# Reading a minibinder's interface with FliW

An arginine stands on a loop near the start of the target chain, offering both a long side chain and an accessible backbone. The target is flagellar assembly factor FliW from Eubacteriales, and the binder is a helical protein of 82 residues.

Target sequence: MVIQTTRFGEIEVDEKKIIEFEKGIPGIEELKRFIFLTPKESYPIFFLQSIDEKDIALPVVNPYDFKADYNPKVKESVFKEIEIESDEDILVLNVAVVPKDLKKMTVNLAAPILINIKKFKAKQVILDDKQYSIREPMYNMLVSLIQQGGKDDAGAVTQEG

Starting binder: MKKENFEIAKNFLKEVLKKRGNVSKEERVLINIVLYILLPSGDEEIDEIVKKLKELMSDPDSYTEEAEKAAEELLRLIEERQ

The two are predicted to dock like this:
Amino acid sequence: MVIQTTRFGEIEVDEKKIIEFEKGIPGIEELKRFIFLTPKESYPIFFLQSIDEKDIALPVVNPYDFKADYNPKVKESVFKEIEIESDEDILVLNVAVVPKDLKKMTVNLAAPILINIKKFKAKQVILDDKQYSIREPMYNMLVSLIQQGGKDDAGAVTQEG
Amino acid sequence: MKKENFEIAKNFLKEVLKKRGNVSKEERVLINIVLYILLPSGDEEIDEIVKKLKELMSDPDSYTEEAEKAAEELLRLIEERQ
């Protein structure tokens, strides 16, 4: 199928790869269908683009690029809800927040988005244990990742096209 | 919300354009991030120049004279709207 998007123009979407949030994403619960986009020119920032609302795309990052020991403790009921059968089927993304001062950019490590990359079911999980910040500073690591070139295969996670 | 995105873009573009084309790799990627975040701005003329600049900078390793002129025009438009 083809969809119109404000940030990416017209994109061709494989309907089998549409990510479904059965209960939506907290704050925008009415939007349930997303596609994961990895534009090379904005690495390490990726996007979850709404299928149903052209103006809505969440900026997201791979949290392990910013905190290598990131280990969110997720309840088993969440894995059952999104039908995870193996740990290798899990993609973890966290929402980035861009304030007026770009150097004060943060990532919400307290609310990971878990995506089943086999079934394309997802959920944003609010962690109970207060181990991780909702406003983790990310700018210094962002600059470091850009300088490293993000390893030569930057943007290789998933791209529709 | 849109005024906040204009302030982000304005503050960043002012600093980058002072470098007169001597823009680091990090700054080029940051320009692209700002352009994605700015859309939709709520202003069709600004959105058109943003999309043009995104095309000119689709390679994160490039920053051309054309891209710099587009960035200057974008800053001019943002300042006029404020």

All structures here are predicted, and every effect reflects a computed assessment of the interface rather than a measurement. Each variant is made from, and compared with, the best design so far, called the template. Mutations are always in the binder.

## 1. Positions 30 and 36

Q: On the binder's second helix, Leu30 rests against target Leu102 and Tyr139. Tyr36 lies among target Arg7, Phe8, Pro39, Glu41, Ser42 and Phe47, hydrogen bonding to Glu41 and, through its backbone, to Arg7. What follows from Leu30 to Ile with Tyr36 to Ser?

A: The variant comes out far behind in the prediction, with no reliable placement on the target. Serine probably leaves the ring's space empty, though the two mutations cannot be separated.

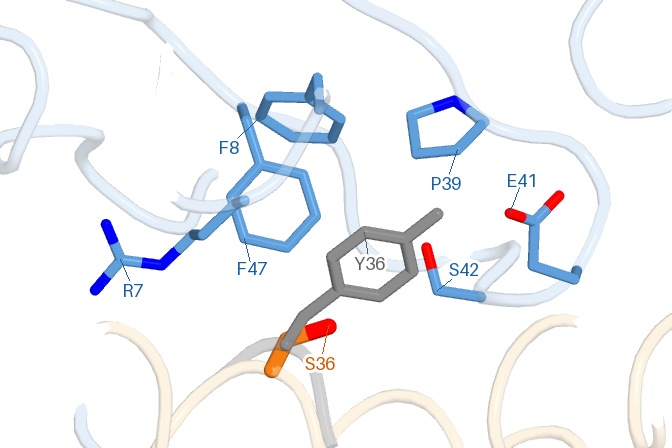
Tyr36 to Ser, overlaid on the template's pose near target Arg7, Phe8, Glu41 and Phe47, with the old side chain gray, the new one orange and target residues blue. Dashes in these pictures mark polar contacts in a single prediction; some don't hold up in repeat predictions, and the text doesn't count them.

## 2. Positions 33 and 36

Q: Ile33, on the same helix, sits against target Ser42 and Ile45. What if Ile33 to Gln accompanies Tyr36 to Leu?

A: This is a much poorer predicted binder, again without a dependable pose. Leucine lacks tyrosine's ring and hydroxyl, and glutamine brings polarity to a partly oily patch. Either could be responsible.

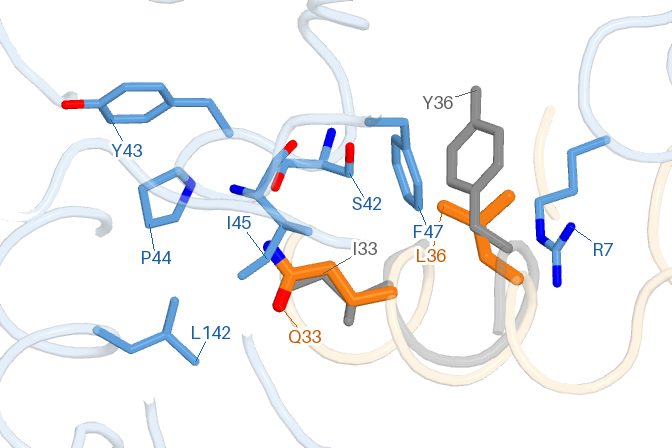
Tyr36 to Leu and Ile33 to Gln, overlaid on the template's pose near target Arg7, Ser42, Ile45 and Phe47.

## 3. Position 54

Q: Lys54, on the third helix, hydrogen bonds to the backbone of target Arg7. How does Lys54 to Val fare?

A: The modelled interaction gets weaker. Valine makes no lasting target contact, and although binder Glu7 now meets target Lys100, binder Tyr36 loses target Pro39 and binder Pro60 loses target Glu41. Valine has neither lysine's reach nor its donor group, which likely explains the cost.

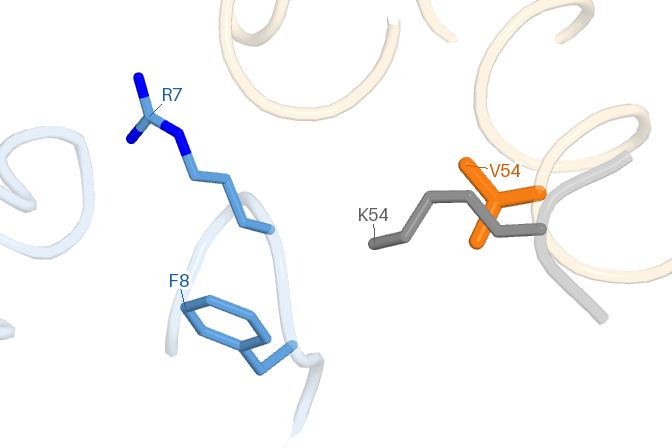
Lys54 to Val beside target Arg7 and Phe8.

## 4. Position 26

Q: Glu26, early in the second helix, lies along target Val143, Ile146 and Gln147 and hydrogen bonds to that glutamine. What does Glu26 to Arg do?

A: It is predicted to diminish binding. Of those partners arginine keeps only Val143, while binder Glu7 picks up target Lys100. A longer, positive side chain apparently cannot reproduce glutamate's fit against this target helix.

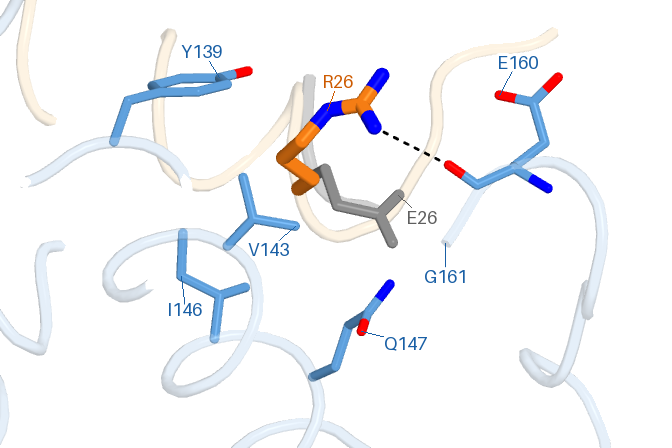
Glu26 to Arg near target Val143, Ile146 and Gln147.

## 5. Positions 4 and 12

Q: On the first helix, Glu4 grazes target Lys100 and Phe12 leans on target Leu102. What comes of Glu4 to Pro with Phe12 to His?

A: The pair is expected to hurt. Pro4 has no persistent target contact, while His12 still reaches Leu102. Proline may disturb the helix, or the more polar histidine may suit leucine less well.

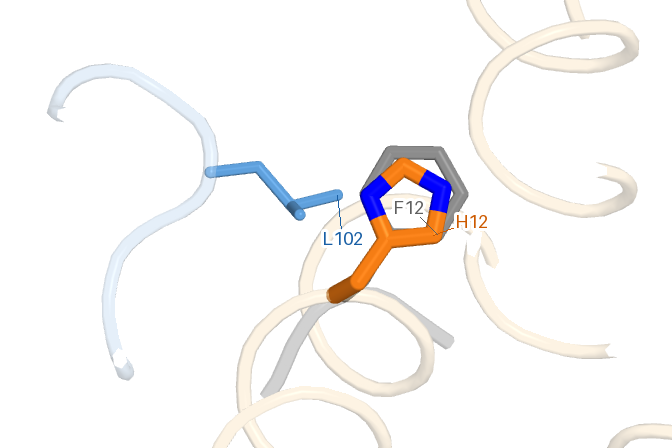
Phe12 to His beside target Leu102.

## 6. Position 26

Q: The template still has Glu26 against target Val143, Ile146 and Gln147. What happens with the nonpolar choice, Glu26 to Met?

A: The modelled interaction gets far weaker, and no trustworthy pose emerges. Methionine and arginine both lack the carboxylate, suggesting that this position needs glutamate's hydrogen bond to Gln147 as well as packing.

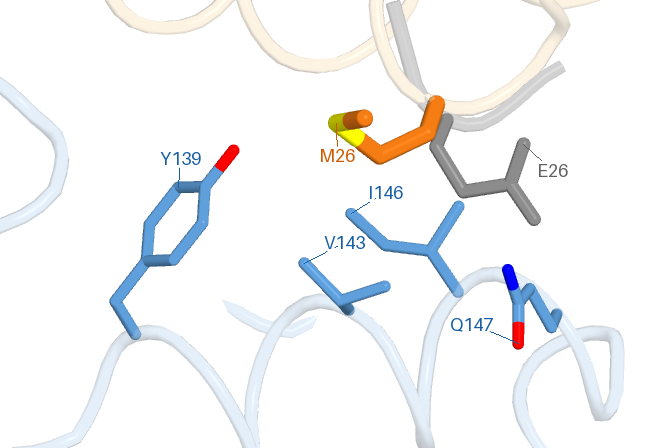
Glu26 to Met near target Tyr139, Val143, Ile146 and Gln147.

## 7. Position 34

Q: Val34, on the second helix, touches target Leu102. What is the effect of Val34 to Trp?

A: The variant comes out ahead in the prediction and becomes the template. Tryptophan keeps Leu102 and hydrogen bonds to the backbone of target Lys100. Binder Ile8 trades target Val98 and Pro99 for Asp101, and binder Phe12 leaves Leu102; binder Asn5 and Ile33 gain target Lys100 and Leu142, respectively. The indole probably suits this loop by offering a broad nonpolar face together with an NH donor.

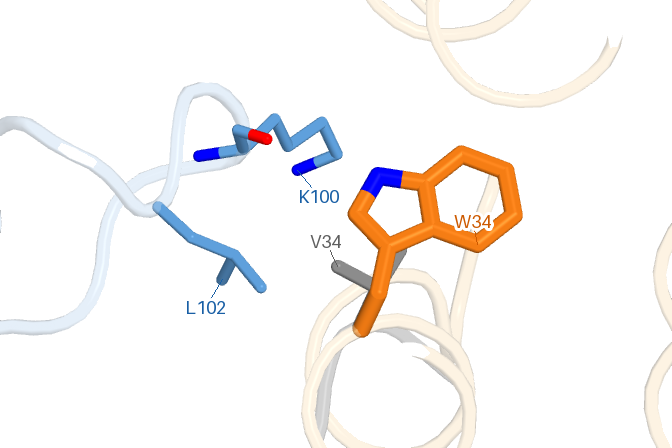
Val34 to Trp beside target Lys100 and Leu102.

## 8. Positions 8 and 57

Q: Ile8, on the first helix, now contacts target Lys100 and Asp101, while Met57, on the third, brushes target Glu41. Where do Ile8 to Thr and Met57 to Ile lead?

A: Together they are predicted to diminish binding greatly. Thr8 retains only Lys100, and Ile57 has no stable partner on the target. Binder Leu38 loses target Lys100, though binder Asn32 gains a hydrogen bond to the backbone of target Glu41. Thinner packing against the lysine's loop is plausible, but either mutation may contribute.

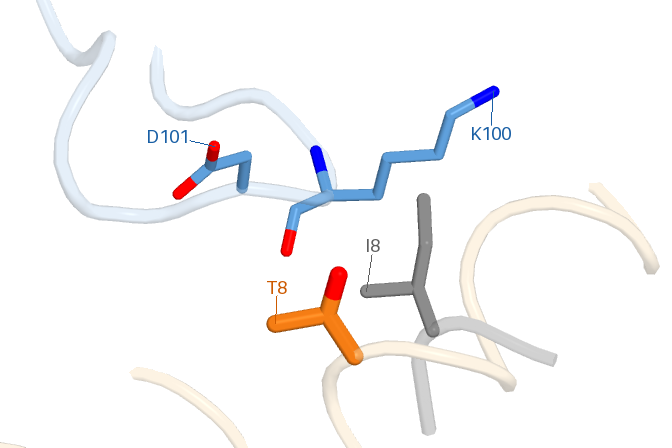
Ile8 to Thr near target Lys100 and Asp101.

## 9. Positions 25 and 64

Q: Lys25, on the second helix, forms a salt bridge with target Asp153, and the loop residue Thr64 has no regular target contact. What about Lys25 to Leu with Thr64 to Ser?

A: The variant falls far behind in the prediction, and its placement is uncertain. Leucine cannot form the salt bridge, a possible cause, though an effect of Ser64 on the fold is not excluded.

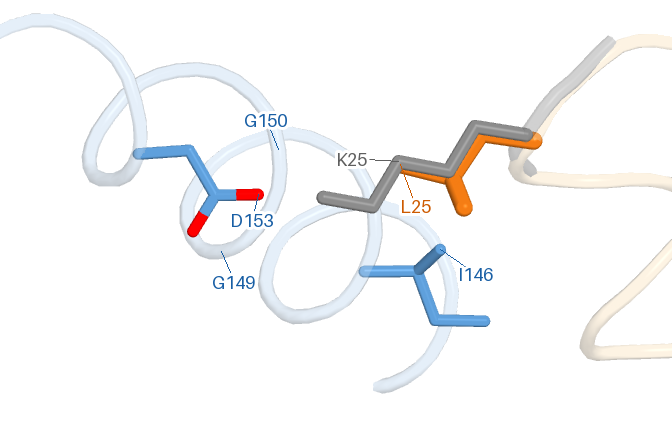
Lys25 to Leu near target Ile146, Gly150 and Asp153.

## 10. Position 37

Q: Ile37, late in the second helix, rests on target Val98. What does Ile37 to Thr bring?

A: It is predicted to boost binding, and Thr37 joins the template. Threonine keeps Val98, adds target Lys100 and hydrogen bonds to that lysine through its own backbone. Binder Met1 and Trp34 also pack against Lys100, while binder Tyr36 gives up packing with target Pro39 and Glu41. The smaller side chain may let the target loop settle closer.

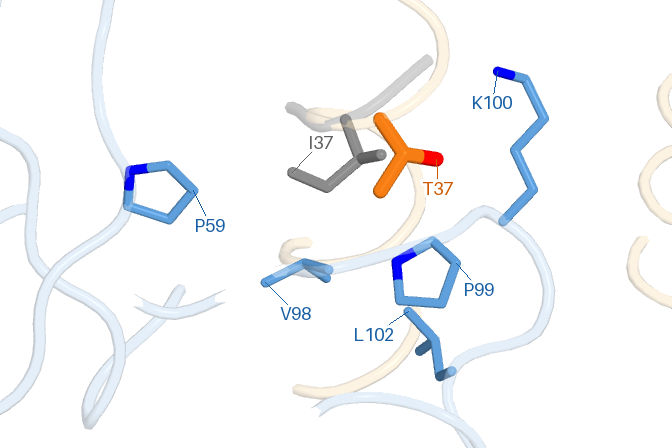
Ile37 to Thr near target Val98, Pro99 and Lys100.

## 11. Position 53

Q: Leu53, on the third helix, makes no sustained contact with the target. How does Leu53 to Ala turn out?

A: It is expected to hurt badly, and no convincing pose is found. Target contacts cannot explain this; the leucine may help hold the binder's helices together.

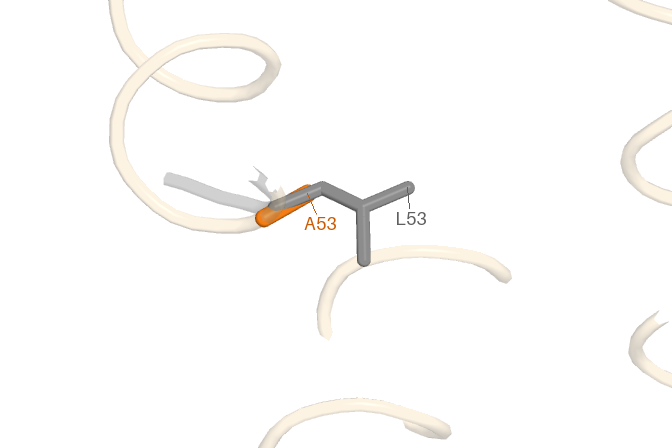
Leu53 to Ala, with no target residue close enough to be drawn.

## 12. Positions 6 and 62

Q: Neither Phe6, on the first helix, nor Ser62, in a loop, has a lasting target contact. What results from Phe6 to Leu with Ser62 to Glu?

A: The variant is a better predicted binder, and both mutations carry forward. Neither new residue engages the target steadily, and binder Met1 loses target Lys100. The contacts do not account for the gain, and neither mutation can be credited alone.

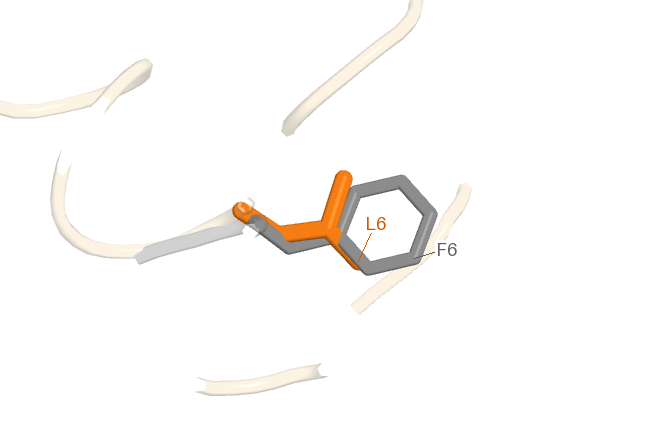
Phe6 to Leu, with no target residue close enough to be drawn.

## 13. Position 25

Q: In this template, Lys25 only skims target Gly150. What is the effect of Lys25 to Arg?

A: The modelled interaction stays about the same, so the template keeps lysine. Arginine lightly touches target Ile146, Gly149, Gly150 and Asp153. One long, positive side chain seems as suitable as the other at this edge.

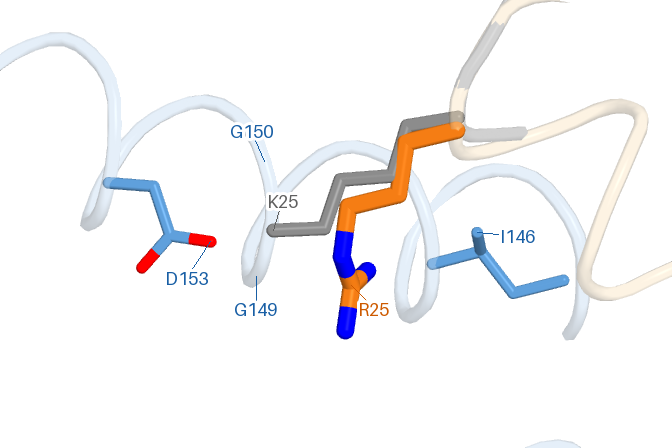
Lys25 to Arg near target Ile146, Gly149, Gly150 and Asp153.

## 14. Position 53

Q: Leu53 still has no steady target partner. How does Leu53 to Ala fare with binder Leu6 and Glu62 present?

A: The result is again a far poorer predicted binder with no reliable pose. The repetition supports the inference that leucine's bulk serves the binder's own fold.

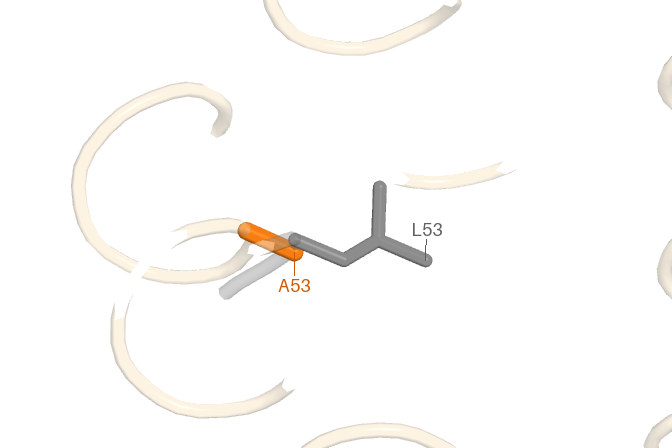
Leu53 to Ala in the binder's third helix, with no target residue near enough to be drawn.

## 15. Positions 25 and 38

Q: Lys25 skims target Gly150, and Leu38, at the end of the second helix, lies against target Lys100. What if Lys25 to Arg is paired with Leu38 to Ile?

A: The variant comes out about level in the prediction, and neither mutation is kept. Arg25 rests on Gly150 and Ile38 preserves the Lys100 contact, while binder Met1 and Lys54 add packing with target Lys100 and Arg7, respectively. Since Arg25 alone changes little, isoleucine appears to be tolerated at 38.

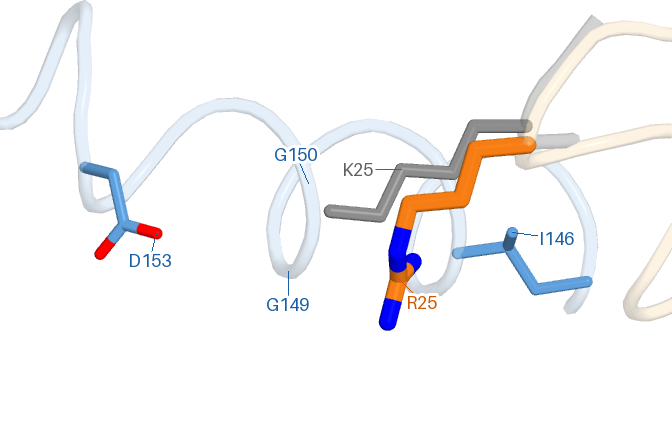
Lys25 to Arg beside target Ile146, Gly149, Gly150 and Asp153.

## 16. Position 34

Q: Trp34 covers target Lys100 and Leu102 and hydrogen bonds to the lysine's backbone. What happens on reverting Trp34 to Val?

A: The modelled interaction gets much weaker, so tryptophan stays. Valine touches only Leu102. Binder Asn5, Ile8 and Glu26 lose target Lys100, Asp101 and Ile146, respectively. Some starting contacts return, including binder Phe12 with Leu102, but they apparently cannot replace the indole's packing and hydrogen bond.

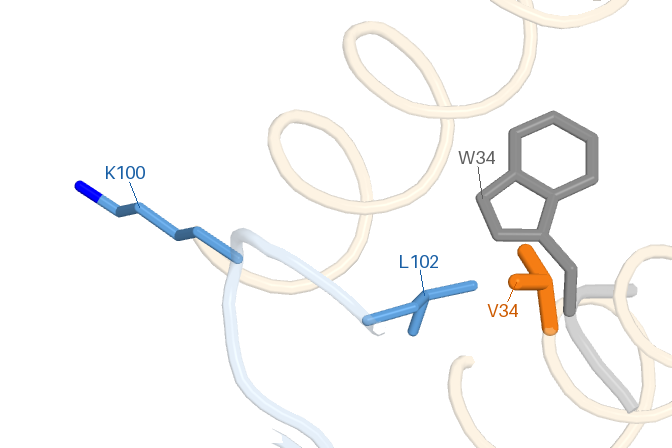
Trp34 to Val beside target Lys100 and Leu102.

## What FliW asks of a binder

The best design is variant 12, which carries Phe6 to Leu, Val34 to Trp, Ile37 to Thr and Ser62 to Glu. It comes out far ahead of the start, with a confidently predicted interface.

Final binder: MKKENLEIAKNFLKEVLKKRGNVSKEERVLINIWLYTLLPSGDEEIDEIVKKLKELMSDPDEYTEEAEKAAEELLRLIEERQ

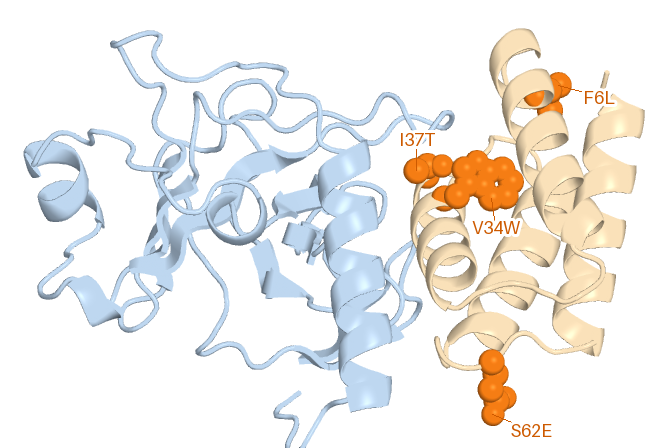
The whole final complex, with the target pale blue, the binder pale orange and side chains that differ from the start as orange spheres.

The predictions favor a binder whose second helix spans three target patches. At the loop from Val98 to Leu102, they favor tryptophan at binder position 34, threonine at 37 and leucine or isoleucine at 38. At target Arg7 and Phe8, they favor a long donor such as binder Lys54, and probably the aromatic Tyr36. At the target helix bearing Gln147, they favor glutamate at binder position 26, with lysine or arginine acceptable at 25.

Nonpolar binder residues at 8, 30 and 33 also seem worth keeping, although, like Tyr36, they are changed only in pairs. Binder Leu6 and Glu62 are favored together, for reasons the contacts leave open. The predictions argue against valine at 34 or 54, arginine or methionine at 26, and alanine at 53, where the leucine matters despite making no steady contact with FliW.